Side-chain requirements of a minibinder for a DUF421 domain-containing protein

The starting design is a 68-residue minibinder that lays its third strand along an edge strand of the target and rests its helix on the target's neighbouring helix. The target is a DUF421 domain-containing protein from a Clostridiaceae bacterium.

Target sequence: MNLERDVDRWVLQELVTYYFGLGSENMEFNVSTDHCGNLTIHASGKIPFIDELPLDELRRSLNNGRAAEVELYYGQLAEVQQGEVNLQLLGDLIDWGKVTIANDVLYISVFRNNNL

Starting binder sequence: MRSVKLRIFVVFARDDDDLPLVIVYVSYRDDGDGSYTYTIRIRVSRKDKVILQVLRLAVILIFAIIER

Co-folded model of the target and the binder:
């Protein structure tokens, strides 16, 4: 069973969905796995209407803490979402995240530890 | 350790549009210490829900290739 690889894929999927839902037409994701299997994703994309982005809510959602029970049922939860971004699901899959804005580019970095 | 480049190009065209709706480029770098980095660049030209399904499939394909 490749549960940890499935979760890594789910994290990327939620990030892609988030940027697309914000109207980004060009996005980049640097997906890194270190020798211990820890995941880091650096996402970037130009966002229209970036001044309207609720940064405090985004930062809180990414740092609410990982929820192991969500990982077991993610597939069912994602299908219910039907393409809408769910920041709670993304935050439940990661250990922490950082958000930075420069010009009209939204930068999100997320981290997920594998040694649990 | 050698670097390996992997490119994935996904095209979705509409009836009156020969231009690609989604372009996905993937490259891969082995850092030589057991670490890897995949760079995934995505360009979309429309914002409807059909594109989300294409993006979901692209992510699935990327990870299927990684697992090999």
């Amino acid at each position: 069973m490749n549960l940890e690889r499935d979760v890594d894929r789910w994290v990327l999927q939620e990030l892609v969905t988030y940027y697309f839902g914000l109207g980004s037409e060009n996005m980049e994701f640097n997906v890194s796995t270190d020798h211990c299997g820890n995941l880091t994703i650096h996402a970037s994309g130009k966002i229209p209407f970036i001044d309207e982005l609720p940064l405090d809510e985004l930062r809180r959602s990414l740092n609410n803490g990982r929820a192991a029970e969500v990982e077991l049922y993610y597939g069912q939860l994602a299908e219910v979402q039907q393409g809408e971004v769910n920041l709670q699901l993304l935050g439940d899959l990661i250990d922490w995240g950082k958000v930075t804005i420069a010009n009209d580019v939204l930068y999100i970095s997320v981290f997920r530890n594998n040694n649990l | 350790m050698r670097s390996v480049k992997l490119r994935i190009f996904v095209v979705f065209a509409r009836d009156d549009d020969d231009l690609p709706l989604v372009i996905v480029y993937v490259s891969y770098r082995d850092d030589g210490d057991g670490s890897y980095t995949y760079t995934i660049r995505i360009r979309v030209s429309r914002k409807d829900k059909v594109i989300l399904q294409v993006l979901r499939l692209a992510v699935i394909l990327i990870f299927a290739i990684i697992e090999r």

Binder Y36, Y38, I40, I42 and V44 form backbone hydrogen bonds with the target from T33 back to E25. Binder K47 sits in the following loop, and the helix runs from I51, beside target F20, to E67, beside target R5. All structures are computed rather than measured, and changes in binding reflect how a structure prediction model rates each interface. Each mutant carries binder edits made on the template, the best design so far.

1. T39Y+I42T+R43L decreases predicted affinity. Binder T42 keeps the backbone bond to target M27 but loses isoleucine's packing on V16 and F29, probably because it is too small and polar for that hydrophobic patch. Y39 gives up a hydrogen bond to target N30, while position 43 remains peripheral. The starting design stays the template.

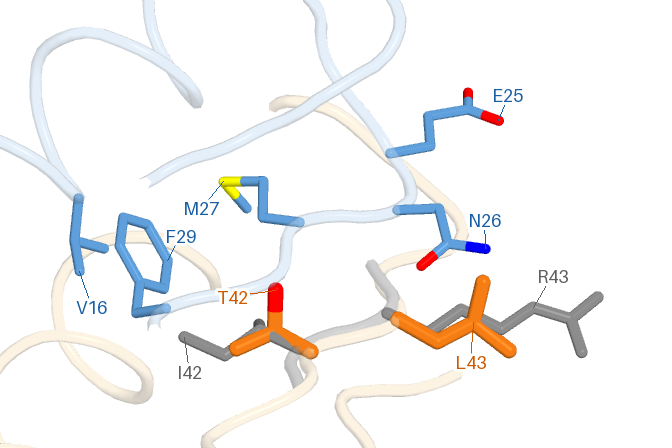
I42T and R43L near target V16, N26, M27 and F29, with old side chains gray, new ones orange and target residues blue. Throughout, dashed lines are the polar contacts of just the one model drawn; the text goes by what most predictions agree on, which may be fewer bonds.

2. With V44I+K47F+E67T, predicted affinity increases. On the strand, the larger I44 reaches target M27 as well as F20. In the loop, F47 trades lysine's salt bridge with target E25 for packing on F20 and G23 through E25. T67 removes a negative charge near target D6. Better hydrophobic cover and less repulsion may both contribute, and all three edits are carried forward.

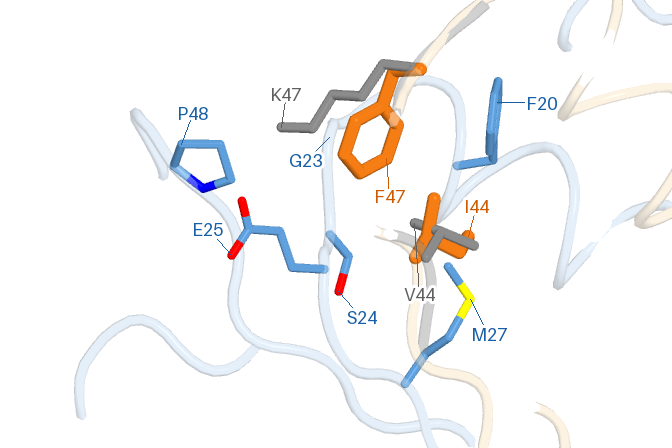
K47F and V44I beside target F20, G23, S24, E25 and M27.

3. Predicted affinity decreases for Y38E+I44V+F47L. Binder V44 no longer packs against target F20 or M27, and L47 loses target S24. Although E38 gains a salt bridge with target R5, it apparently cannot offset the thinner packing, or carries a cost of its own.

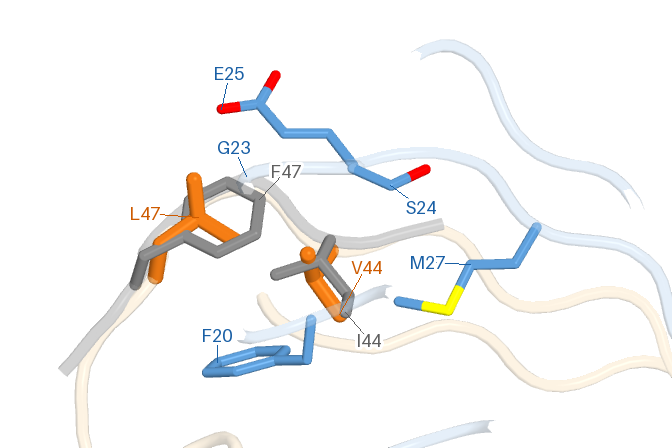
F47L and I44V with target F20, S24, E25 and M27.

4. The helix edits I51L+V59I lower predicted affinity. Binder L51 still meets target F20, and I59 adds target V16 to its contacts with L12 and Q13. The contacts do not explain the decrease, though the altered side-chain shapes may fit less comfortably.

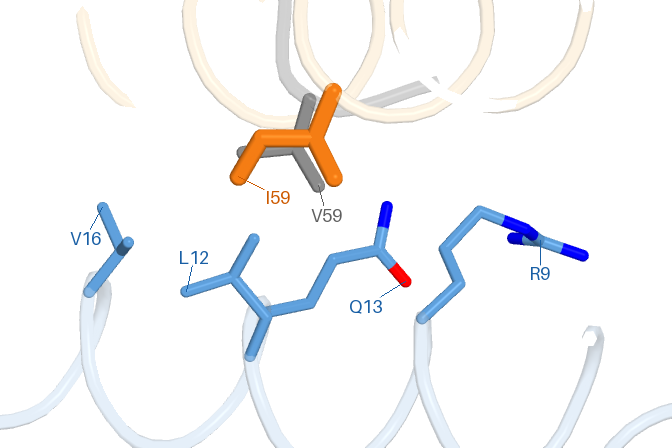
V59I among target R9, L12, Q13 and V16.

5. I40G+T67N brings a large decrease in predicted affinity. The binder adopts a different pose, in which position 40 loses its backbone bond to target F29 and N67 leaves target R5. Glycine is flexible and a poor strand former, so it plausibly undermines the strand pairing.

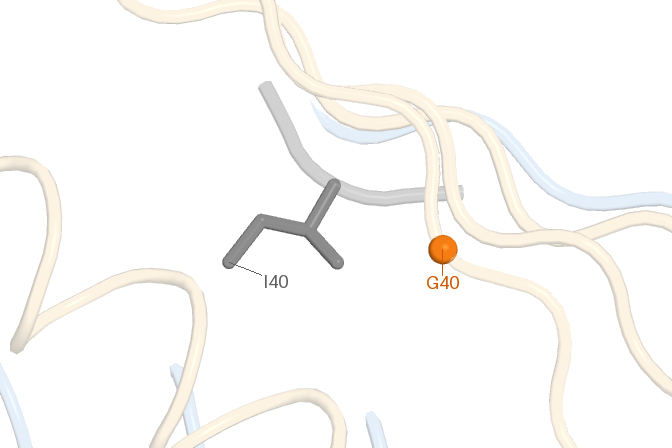
I40G, with the old binder laid onto the new pose and no target residue close enough to draw.

6. Predicted affinity falls sharply with Y38M+I44Y+D48W+Q53S. Binder Y44 hydrogen-bonds to the backbone of target S24 but loses M27, and nearby I42 comes away from target V16 and F29. The bulky ring may be prying the hydrophobic patch apart. M38 retains its backbone bond, while W48 and S53 make no lasting target contact.

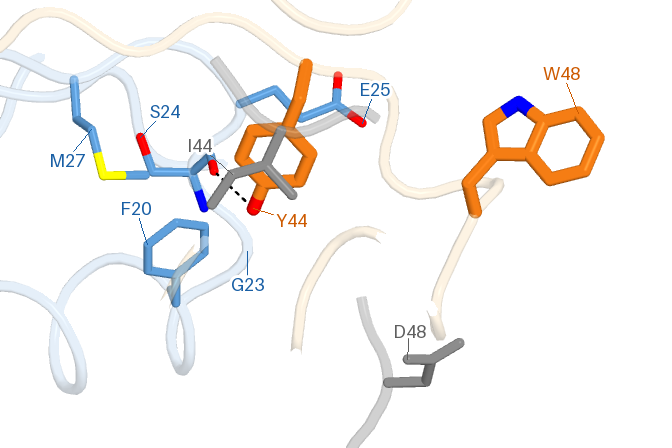
I44Y and D48W near target F20, S24, E25 and M27.

7. For R43K+F47Y+D48T+L55Q, predicted affinity decreases. Binder Y47 retains only target E25, leaving F20, and K43 lacks arginine's hydrogen bond to target N26. In the helix, Q55 loses target V16 and sets a polar amide against F20, a likely poor exchange for leucine. T48 is clear of the target.

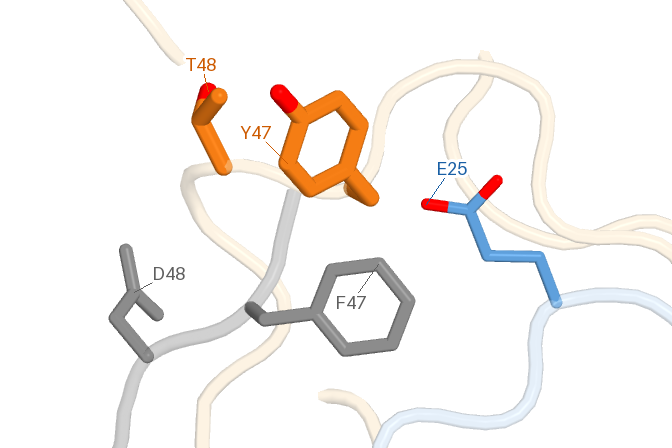
F47Y and D48T by target E25, with the old binder laid onto the new pose.

8. R41L+R46N also decreases predicted affinity. Binder L41 still lies against target E28 but, being uncharged, cannot form arginine's salt bridge. Position 46 gives up only a glancing contact with target F20. The lost charge pair is the likelier cause, although binder R56 also loses hydrogen bonds to target Q13 and T17.

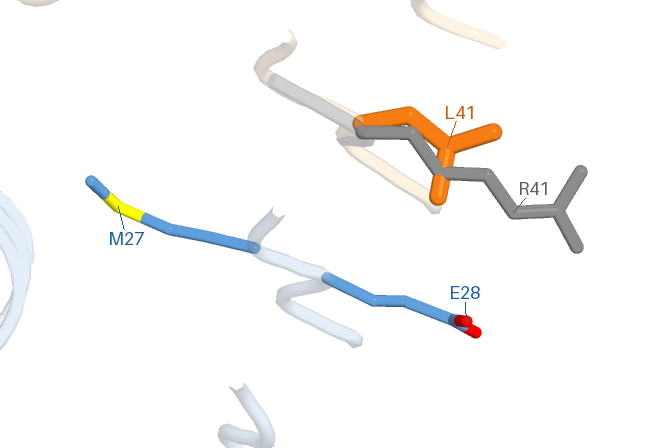
R41L beside target M27 and E28.

9. Y36V+I40L leaves predicted affinity essentially unchanged. Both residues keep their backbone bonds, to target T33 and F29 respectively, and the loss of tyrosine's packing on T33 seems to cost little. Such bonds can survive a side-chain swap as long as the strand holds its shape. The template is not replaced.

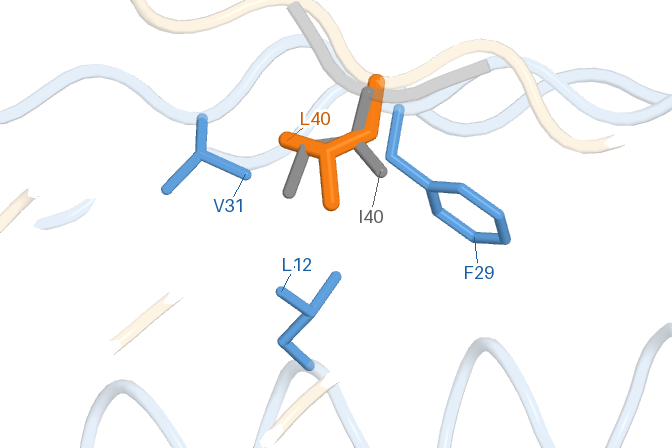
I40L with target L12, F29 and V31.

10. A decrease in predicted affinity follows F47I+I60R+F63L. Binder I47 touches only target E25, and L63 loses the ring's packing on target D8 and R9, shifting toward Q13. R60 only grazes target Q13. Both phenylalanines seem to supply a breadth of surface that the smaller aliphatic side chains lack.

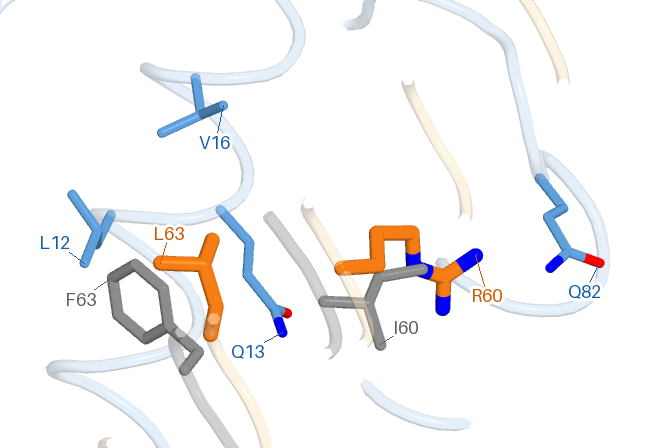
F63L and I60R near target L12, Q13 and V16, with the old binder laid onto the new pose.

11. Y38N+I40V+D48F+I60V greatly decreases predicted affinity. The binder cannot be placed on the target with any confidence, so there are no new contacts to compare. Positions 38 and 40 previously paired with target V31 and F29, and asparagine's weak strand preference is one possible explanation.

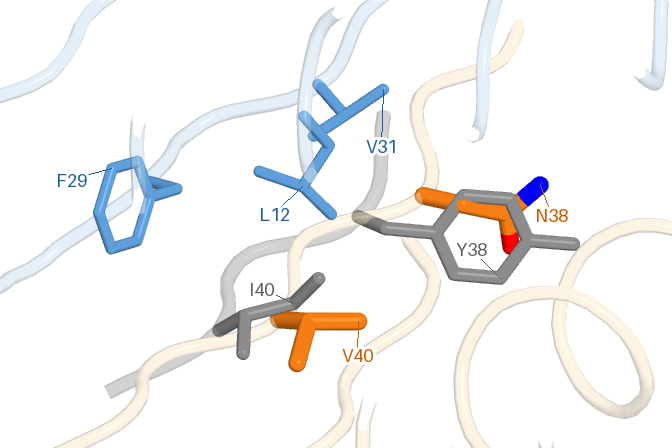
I40V and Y38N near target L12, F29 and V31, with the mutant laid onto the earlier design's pose.

12. Predicted affinity is lower for R41Y+F47N+L52P. Binder Y41 loses the salt bridge with target E28, and the small, polar N47 disengages from the target. P52 still contacts target F20 and G83, but proline may distort the helix, whose I51 comes off F20.

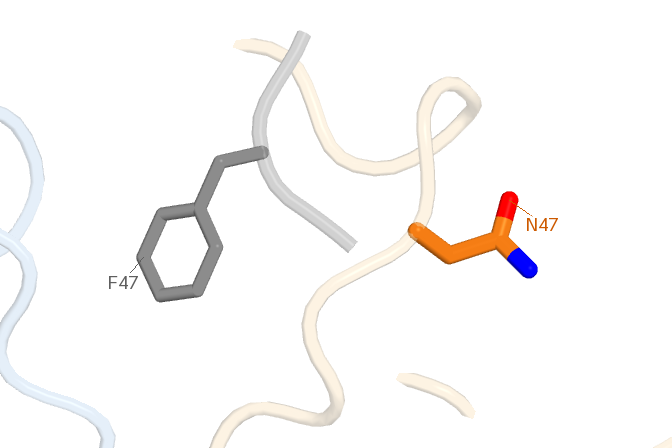
F47N, with the old binder laid onto the new pose and no target residue near enough to show.

13. Y36V+I40L+A64D+R68Q increases predicted affinity. The strand edits keep their backbone bonds and were neutral in mutant 9, which points to the C-terminal pair. Binder D64 forms a salt bridge with target R9 where alanine had no steady contact, making it the likeliest contributor. Q68 stays off the target, and binder R56 gains a salt bridge with target E14. All four edits enter the template.

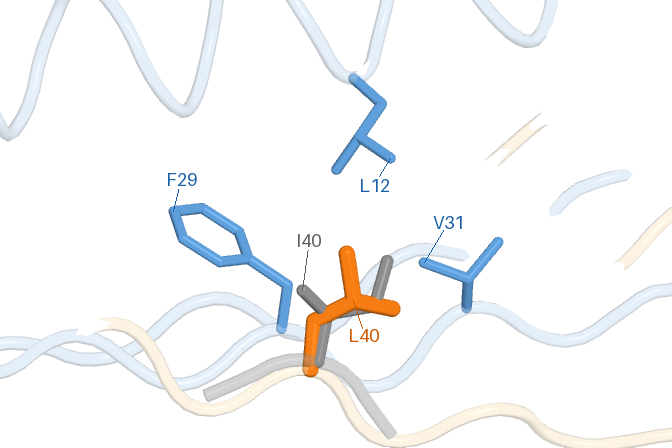
I40L in the vicinity of target L12, F29 and V31.

14. With Y38L+R43S, predicted affinity rises. Binder L38 preserves the backbone bond to target V31. The short S43 hydrogen-bonds to target N26, which arginine only brushes in this template, and binder T67 gains a hydrogen bond to target R5. These polar contacts may account for the increase, though neither edit is tested alone. Both are carried forward.

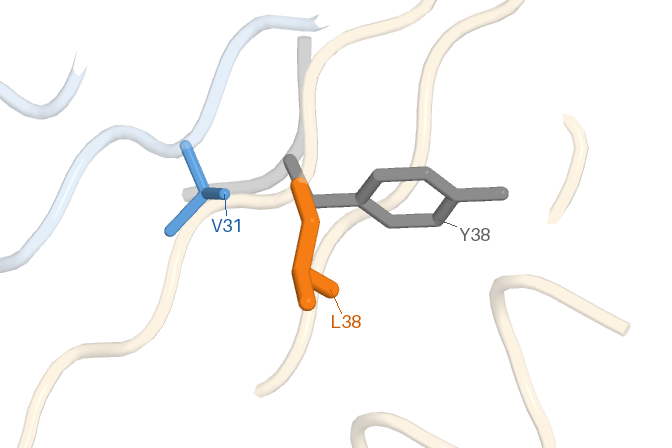
Y38L next to target V31.

15. L55N+I60A produces a large decrease in predicted affinity. Binder N55 hydrogen-bonds to the backbone of target G83 but loses V16, as glutamine did in mutant 7. A60 no longer packs on target R9 and Q13, and binder F47 leaves target F20. The new hydrogen bond appears to be poor compensation for the lost nonpolar packing.

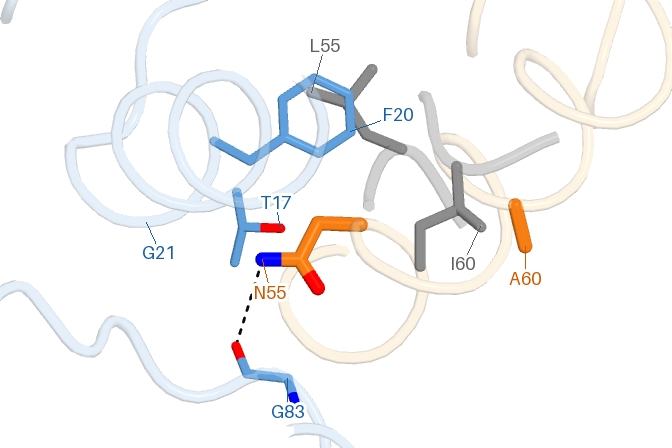
L55N and I60A near target T17, F20 and G83, with the old binder laid onto the new pose.

16. D33H+V36L+F47Y+I60T decreases predicted affinity. Binder Y47 packs on target F20 and hydrogen-bonds to the backbone of G23 through E25, while T60 trades packing on target Q13 for a hydrogen bond. H33 and L36 keep their predecessors' contacts. Binder T37 and T67, however, lose hydrogen bonds to target S32 and R5, and the new bonds may not repay the cost of burying hydroxyl groups.

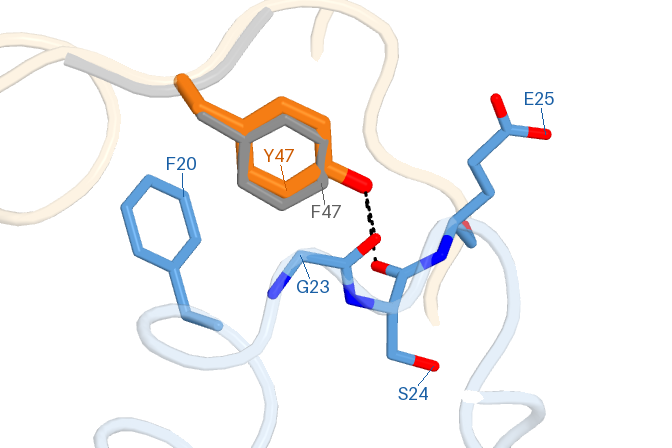
F47Y with target F20, G23, S24 and E25.

The best design overall is mutant 14, which combines the edits of mutants 2, 13 and 14. Its interface is confidently modelled, and its predicted affinity is far higher than that of the starting design.

Final binder sequence: MRSVKLRIFVVFARDDDDLPLVIVYVSYRDDGDGSVTLTLRISISRFDKVILQVLRLAVILIFDIITQ

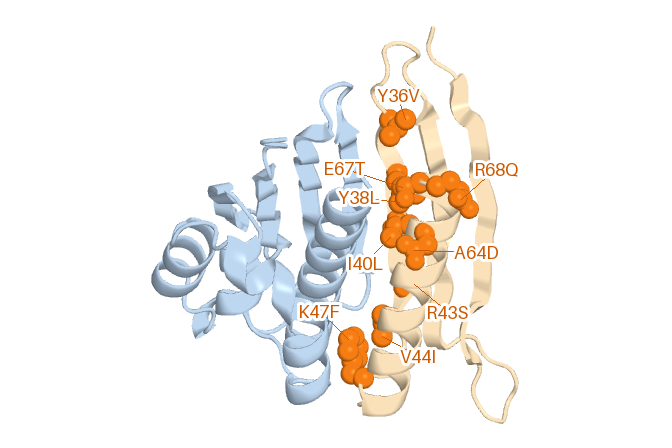
The final complex, with the target pale blue, the binder pale orange and the side chains that differ from the start as orange spheres.

Since every mutant combines edits, preferences at single positions remain inferences. The predictions favor a binder strand paired with target E25 through T33, with aliphatic residues at 36, 38 and 40, arginine at 41 for target E28 and serine at 43 for target N26. Around target V16, F20 and M27 they favor hydrophobic side chains of fitting size: isoleucine at binder 42, 44 and 51, leucine at 52 and 55, and phenylalanine at 47.

Along the target's helix, the favored binder offers R56 to target E14 and T17, with V59, I60 and F63 for packing. Acidic D64 and neutral T67 face target R5 and R9. The predictions argue against glycine in the pairing strand, proline in the helix, a bulky ring at 44, loss of the charge at 41, and polar replacements at 42, 47, 55 or 60, even when these add a hydrogen bond.